# Designing a minibinder against FliW

Our target was the flagellar assembly factor FliW from Syntrophomonadaceae.

Target sequence: MKIVSTLLGELEFEEEDIIMFPAGIPAFEQEKSFLLIAMGEGVPFYYLQSALNPELCLVVANPFAFFPRYSIEIGQEELQRLDCSQREELLLYVILTVPQDFRESTANLVAPLIINQESKKGLQFIATNSDYTTRHPIFQPTQAEEQTGIAAAEEG

Starting binder: QKRIKLGGDQHYAQVEKERKFALKLDIDVAGDRAKRMAVEYKELTKERLAAARKAGDKELAERLAYALQ

In silico complex, binder last:
């Protein structure tokens, strides 16, 4: 299968590479088929390219690379939509806004993307009970990283 | 079991999983910007690793060192 991405050029992929977002992604609800493509080796950045729309390509990142204490809680509704049997199936990404000066890039920590690597299903989850914002800088250390998750030492 | 926490201490190793899951296509991106972002990330992570070691934060230092592999 092939698509000519406006950003990435010619992409060749298999049907099994497609990640389904049955509800799409906010602002792009009609786009339900995506490819997750590494931006480079050893970096937490990825392209989320629509498999059907050559002009739609989002930049996403592993949030834990920049915000080690970032956390969300999801419920049974999300687990069912993801066809999730085990937590370890899930990957978490955040959409980046990458301006011309990429050092000013920001991450949307309010509305992460959750992808099940086994079922190949994804959704956007809204984390409404936190101090997260839609525009967290990623290339600048912030004191907010030092404030999150510190008291939650007990894991069992 | 009604709610599941997805957090950094549990998903820090996500890098290795996503490398196996994400496509590694031979793409000719407008790659100067992507390459510069990669350099900036790696330099920032090295600085954060050095700071974590000076602060005695062994868990953070271990995670940052792993990310640089």
């Amino acid at each position: 299968m092939k698509i000519v991405s406006t950003l990435l050029g010619e992409l060749e992929f298999e049907e099994e590479d497609i990640i389904m977002f049955p509800a799409g992604i906010p602002a792009f609800e009609q786009e339900k088929s995506f490819l997750l493509i590494a931006m480079g080796e050893g970096v937490p950045f990825y392209y989320l390219q629509s498999a059907l729309n050559p002009e739609l390509c989002l930049v996403v990142a592993n949030p834990f690379a920049f915000f080690p204490r970032y956390s969300i809680e999801i419920g049974q509704e999300e687990l069912q939509r993801l066809d999730c049997s085990q937590r370890e199936e899930l990957l978490l990404y955040v959409i980046l806004t990458v301006p011309q000066d990429f050092r000013e890039s920001t991450a949307n920590l309010v509305a992460p993307l959750i992808i099940n690597q086994e079922s190949k299903k994804g959704l956007q989850f809204i984390a409404t009970n936190s101090d997260y914002t839609t525009r967290h800088p990623i290339f600048q250390p912030t004191q907010a990283e030092e404030q999150t998750g510190i008291a939650a030492a007990e894991e069992g | 079991q009604k709610r599941i926490k997805l957090g950094g201490d549990q998903h820090y190793a996500q890098v290795e999983k996503e490398r196996k899951f994400a496509l590694k296509l031979d793409i000719d991106v407008a790659g100067d910007r992507a390459k510069r972002m990669a350099v900036e990330y790696k330099e920032l992570t090295k600085e954060r690793l050095a700071a974590a070691r000076k602060a005695g934060d062994k868990e953070l230092a271990e995670r940052l060192a792993y990310a640089l592999q």

Every structure and every effect on binding described here was computed, not measured.

## The first and second helices

We began with K17Y, in the binder's first helix, where the lysine rested against the target's L91. When this mutation was modeled, the complex was about as stable as before. The tyrosine kept L91 and reached the target's Q117, but the binder's F21 lost touch with target residues I19 and L36. Gain and loss may have canceled, and the starting design remained our reference, the best so far.

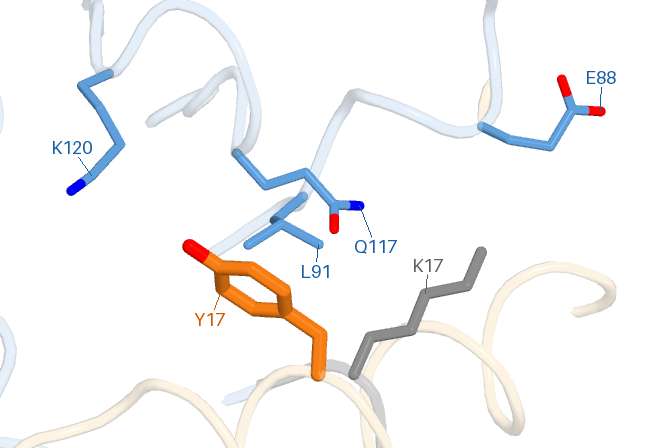
K17Y beside target residues E88, L91, Q117 and K120, with the old side chain in gray, the new one in orange and the target's residues in blue. Here and below, any dashes link polar atoms that lie close in one sampled model; the text goes by what most predictions agree on, which may be fewer bonds.

The next step was a pair, D9E/K42R. D9, in the first helix, had no steady partner, and K42, in the second, only grazed the target's E41, G42 and V43. The variant was predicted to bind about as favorably as the reference. E9 brushed the target's R87, and R42 made a hydrogen bond to the backbone of its E41. Both mutations preserved charge at lightly engaged positions, which may explain the small effect. Neither was kept.

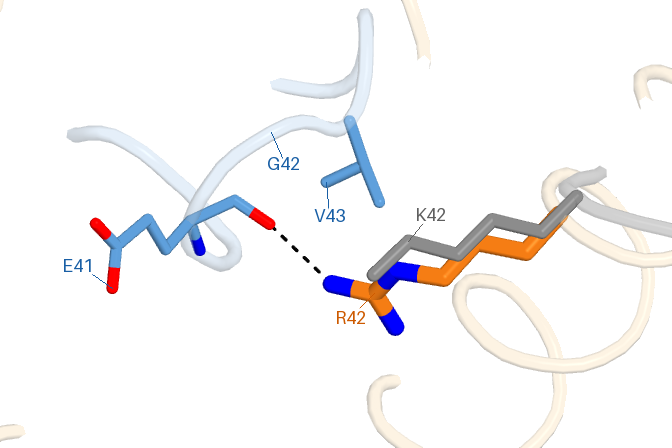
K42R beside target residues E41, G42 and V43.

Then came M37Y, in the second helix, where the methionine lay among the target's F45, V98, F102 and F139. Predicted affinity worsened. The tyrosine held V98 and F102 and picked up the target's M39, but lost F45 and F139, while the binder's R36 came away from F102. A rigid ring with a polar tip probably fitted this hydrophobic patch less well than a flexible chain, so M37 stayed.

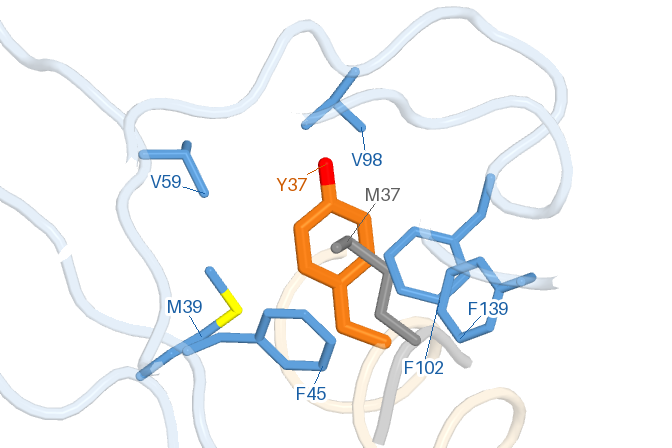
M37Y among target residues M39, F45, V59, V98, F102 and F139.

Q14I/Y41K changed both helices at once. Q14 touched the target's N62, L91 and L92 and hydrogen-bonded to the L92 backbone, while Y41 lay against its V43, P44, F45 and F66. When the pair was modeled, the complex was severely destabilized, and we set it aside. No reliable binding arrangement emerged, so we had no new contacts to read. Isoleucine cannot make a side-chain hydrogen bond, and lysine would bring a charge to a nonpolar surface. Either or both could have been responsible.

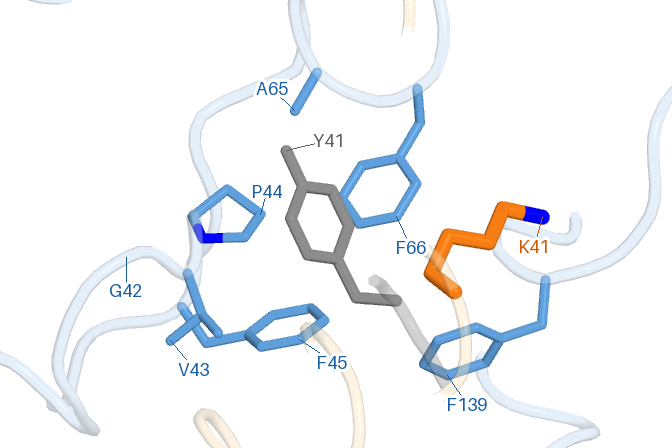
Y41K, with the variant laid onto the earlier design's pose, near target residues V43, P44, F45 and F66.

## The loop between the helices

Here we came to A30I/G31S. A30 only skimmed the target's L7, and G31 had no lasting contact. This variant was predicted to bind more favorably and became the reference. Yet I30 merely brushed the target's M39 and G40, and S31 its Y47, while the binder's L25 and I27 lost contact with target L11 and Y47, respectively. Those contacts did not explain the gain. Replacing glycine and adding a branched side chain may have restrained the loop, but we could not credit either mutation alone.

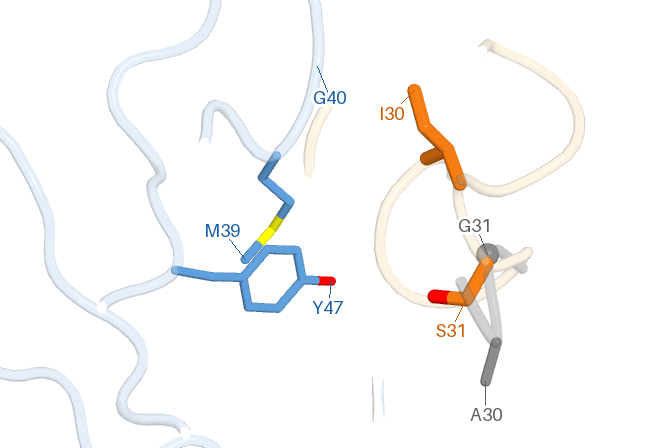
A30I/G31S near target residues M39, G40 and Y47, with the old binder laid onto the new pose.

Earlier in that loop, the next step was L23Y. The leucine nestled against the target's D17, L35 and I37, and its backbone hydrogen-bonded to target L36 and A38. Computed affinity fell, and we kept the leucine. The tyrosine preserved the backbone bonds and the I37 contact, but exchanged D17 and L35 for the target's E12 and F13, adding a hydrogen bond to the E12 backbone. Apparently the ring was too large for the leucine's place, and its new partners did not compensate.

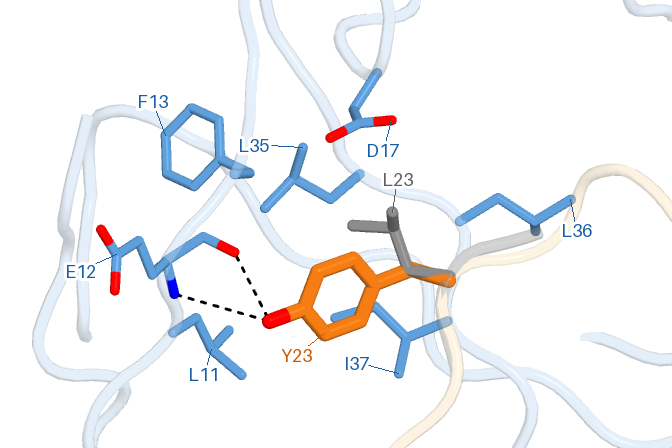
L23Y with target residues E12, F13, D17, L35, L36 and I37.

At the same position, L23Q put a polar amide where leucine had met L35 and I37. When it was modeled, the complex was destabilized, and again the reference stood. The glutamine made no stable contact, and even the backbone bonds disappeared. Together, the two variants suggested that this site needed a nonpolar side chain of modest size to hold the loop in place.

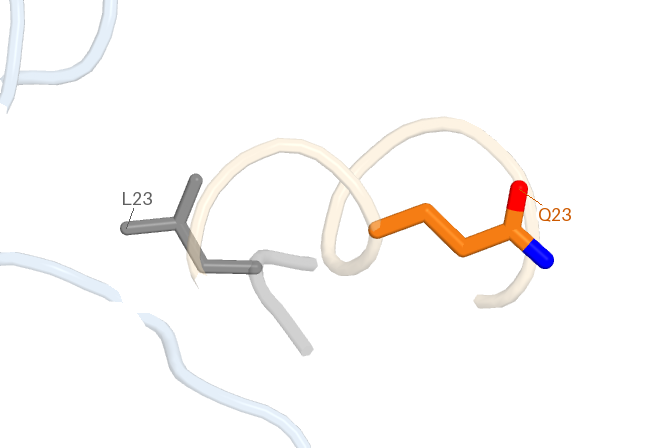
L23Q, with the old binder laid onto the new pose and no target residue close enough to be drawn.

## The second helix and the strand

Back in the second helix, we tested L44Y. The leucine leaned on the target's F139 and P141. The variant was predicted to bind less favorably than the reference and was dropped. The tyrosine kept F139, lost P141, reached the target's F66 and hydrogen-bonded to the backbone of its Q140. As at position 23, a new hydrogen bond was not enough, perhaps because the ring fitted less snugly than leucine.

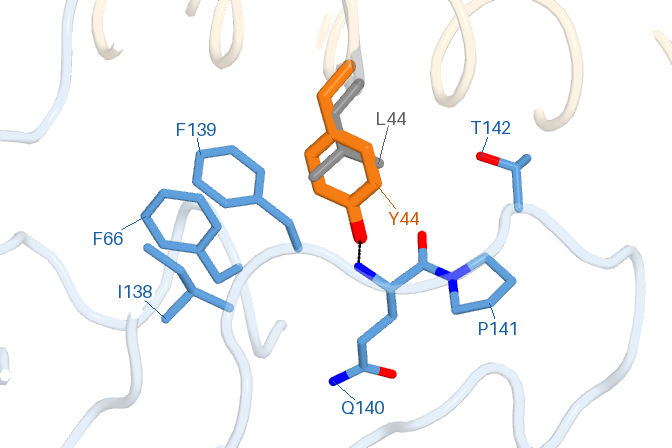
L44Y with target residues F66, F139, Q140 and P141.

L6Q took us to the binder's short strand. L6 paired backbone to backbone with the target's I72, and its side chain sat among target I72, R87, L90, L92 and I114. Predicted affinity declined, so L6 stayed. The glutamine kept the strand pairing, touched the target's I74 and hydrogen-bonded to the R87 backbone, but gave up the nonpolar contacts with I72, L90 and I114. Burying an amide in this greasy pocket probably cost more than the hydrogen bond returned.

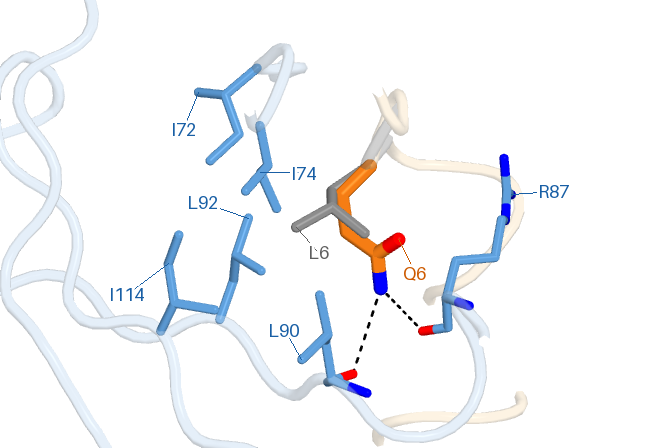
L6Q among target residues I72, I74, R87, L90, L92 and I114.

Next was A38Q, in the second helix, where the alanine hardly reached the target's V43. When this mutation was modeled, the complex was stabilized, and we carried it forward. The glutamine lay against the target's M39 and V43 and hydrogen-bonded to the M39 backbone. Elsewhere, the binder's R33 gained target F102 but lost a hydrogen bond to the V98 backbone. The likely advantage was that glutamine filled unused space and found a polar partner without replacing a well-buried side chain.

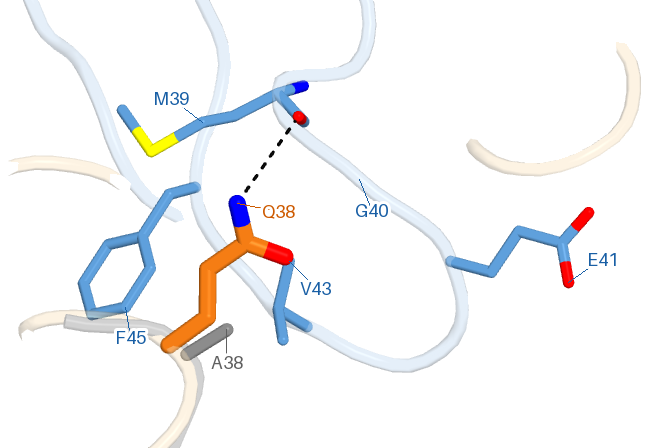
A38Q beside target residues M39, G40, E41, V43 and F45.

## The loops and helices along the interface

A22L enlarged a residue just after the first helix, where alanine sat against the target's L36 and Y46. This variant was predicted to bind far less favorably than the reference, and we discarded it. The leucine touched the same residues, but the binder's Q14 and E18 both lost the target's N62. The contacts alone hardly accounted for so large a drop. Possibly the space admitted only a small side chain, and leucine nudged the helix out of position.

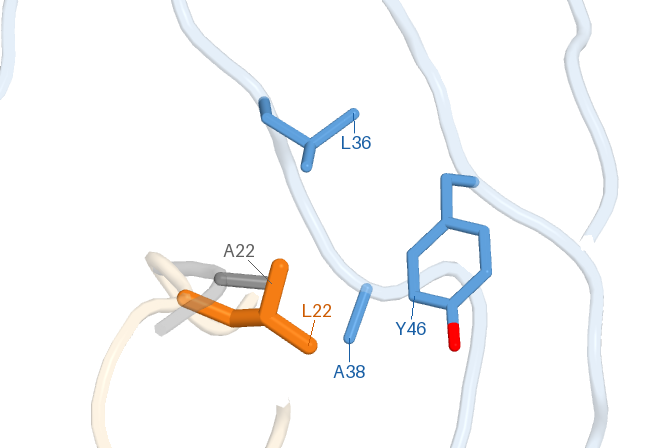
A22L beside target residues L36, A38 and Y46.

At the binder's amino terminus came Q1Y, replacing a glutamine that only grazed the target's Q76. Predicted affinity was essentially maintained, and the reference did not change. The tyrosine was just as loosely engaged. The binder's K2 gained a backbone hydrogen bond with Q76, while its R3 lost one to the backbone of target E73. This end of the chain was probably too exposed for a ring to help.

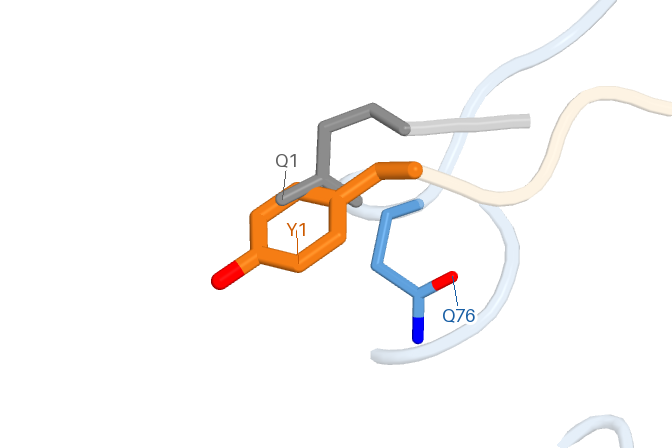
Q1Y near the target's Q76.

We then returned to the second helix with Y41M, replacing the tyrosine that lay on the target's V43, P44, F45 and F66. When this mutation was modeled, the complex was stabilized, giving us a new reference. The methionine kept F45 and otherwise switched to target M39, V98, F102 and F139, joining the patch used by the binder's M37. In the first helix, H11 gained a hydrogen bond to target N62 as E18 lost its own. A flexible, uncharged chain seemed able to reach a hydrophobic recess that the ring could not.

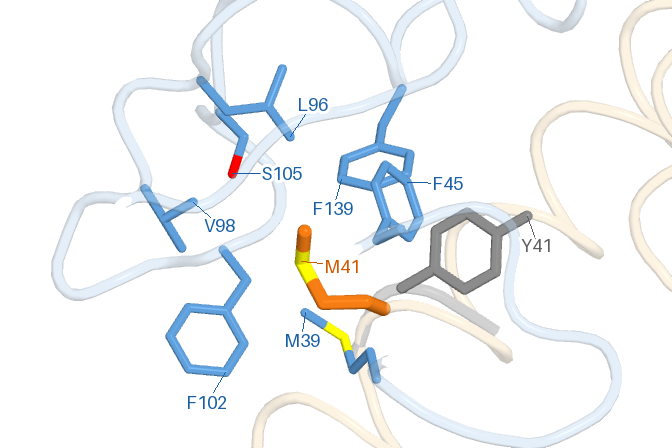
Y41M among target residues M39, F45, V98, F102 and F139, with the old binder laid onto the new pose.

R33Q changed the start of that helix. In the current reference, the arginine stretched along the target's L7 and F102 and hydrogen-bonded to the backbone of its V98. The variant was predicted to bind much less favorably, so R33 stayed. The glutamine only skimmed target V98 and P99, and the binder's distant Q10, H11 and Q14 lost contacts with target F64 or N62. Arginine's long stem and hydrogen-bonding tip probably anchored the helix in a way the shorter amide could not.

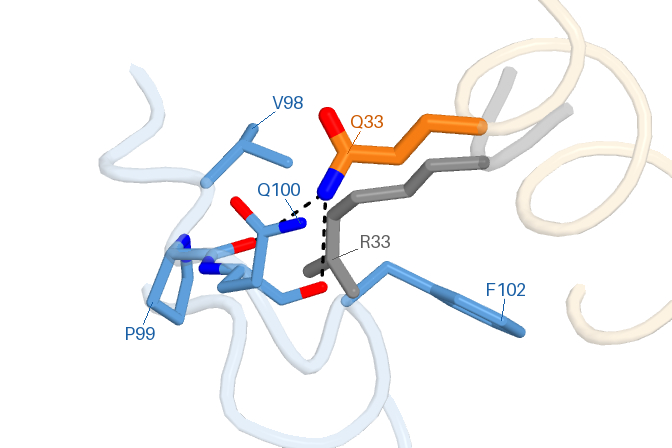
R33Q near target residues V98, P99, Q100 and F102, with the old binder laid onto the new pose.

With K2L we revisited the amino terminus, where the lysine touched the target's L79. Computed affinity held about level, and the mutation was not adopted. The leucine lost L79 but made a backbone hydrogen bond with the target's Q76, which required no particular side chain. Farther away, the binder's R36 lost its bond to the backbone of target Q100. Side-chain identity again seemed to matter little at this end.

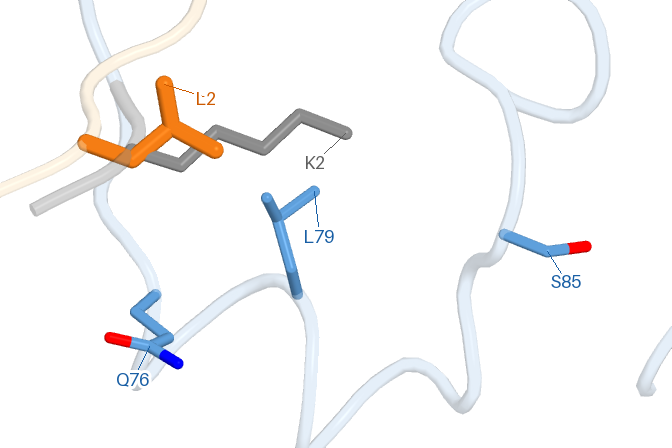
K2L near target residues Q76, L79 and S85.

In the first helix, V15Y replaced a valine that made only glancing contact with the target's N62. When it was modeled, the complex was destabilized, and we retained the valine. The tyrosine engaged N62 no better, while the binder's H11 lost its hydrogen bond to N62, Q10 left target F64, and R36 lost its bond to Q100. The ring may have disturbed its neighbors without finding a partner of its own.

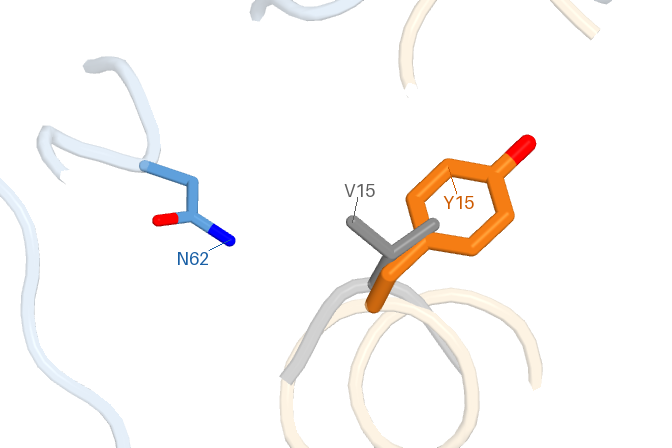
V15Y near the target's N62.

## What the predictions favored for FliW

The best design carried A30I/G31S/A38Q/Y41M. It was predicted to bind far better than the start, with a confidently modeled interface.

Final binder: QKRIKLGGDQHYAQVEKERKFALKLDIDVISDRAKRMQVEMKELTKERLAAARKAGDKELAERLAYALQ

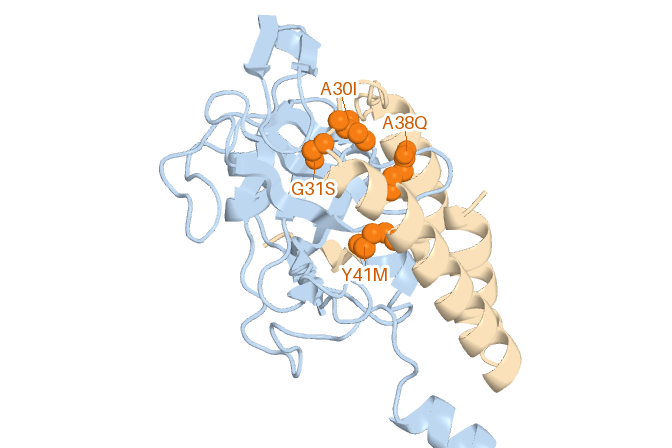
The final complex, with the target in pale blue, the binder in pale orange and the side chains that differ from the start as orange spheres.

So what did this target want? The predictions favored nonpolar side chains of the right shape: leucine at binder position 6 for the pocket around target I72, L90 and I114, leucine at 23 against L35 and I37, and leucine at 44 beside F139. They favored flexible methionines at 37 and 41 for the patch around target M39, V98 and F102, and a small alanine at 22.

Polar groups were favored where they could reach the target's backbone, as the binder's R33 did at V98 and Q38 at M39. In the final model, the jointly introduced I30 and S31 met target L8 and L7, respectively, with S31 forming hydrogen bonds. The binder's I4, Q14, E18 and F21 also carried the interface, though none was tested alone.

The predictions argued against tyrosine at binder positions 15, 23, 37 and 44, glutamine in place of the leucines at 6 and 23, and the Q14I/Y41K pair. Enlarging A22 to leucine and shortening R33 to glutamine were the costliest single mutations. Throughout, an extra hydrogen bond was favored only when a good nonpolar fit was not sacrificed for it.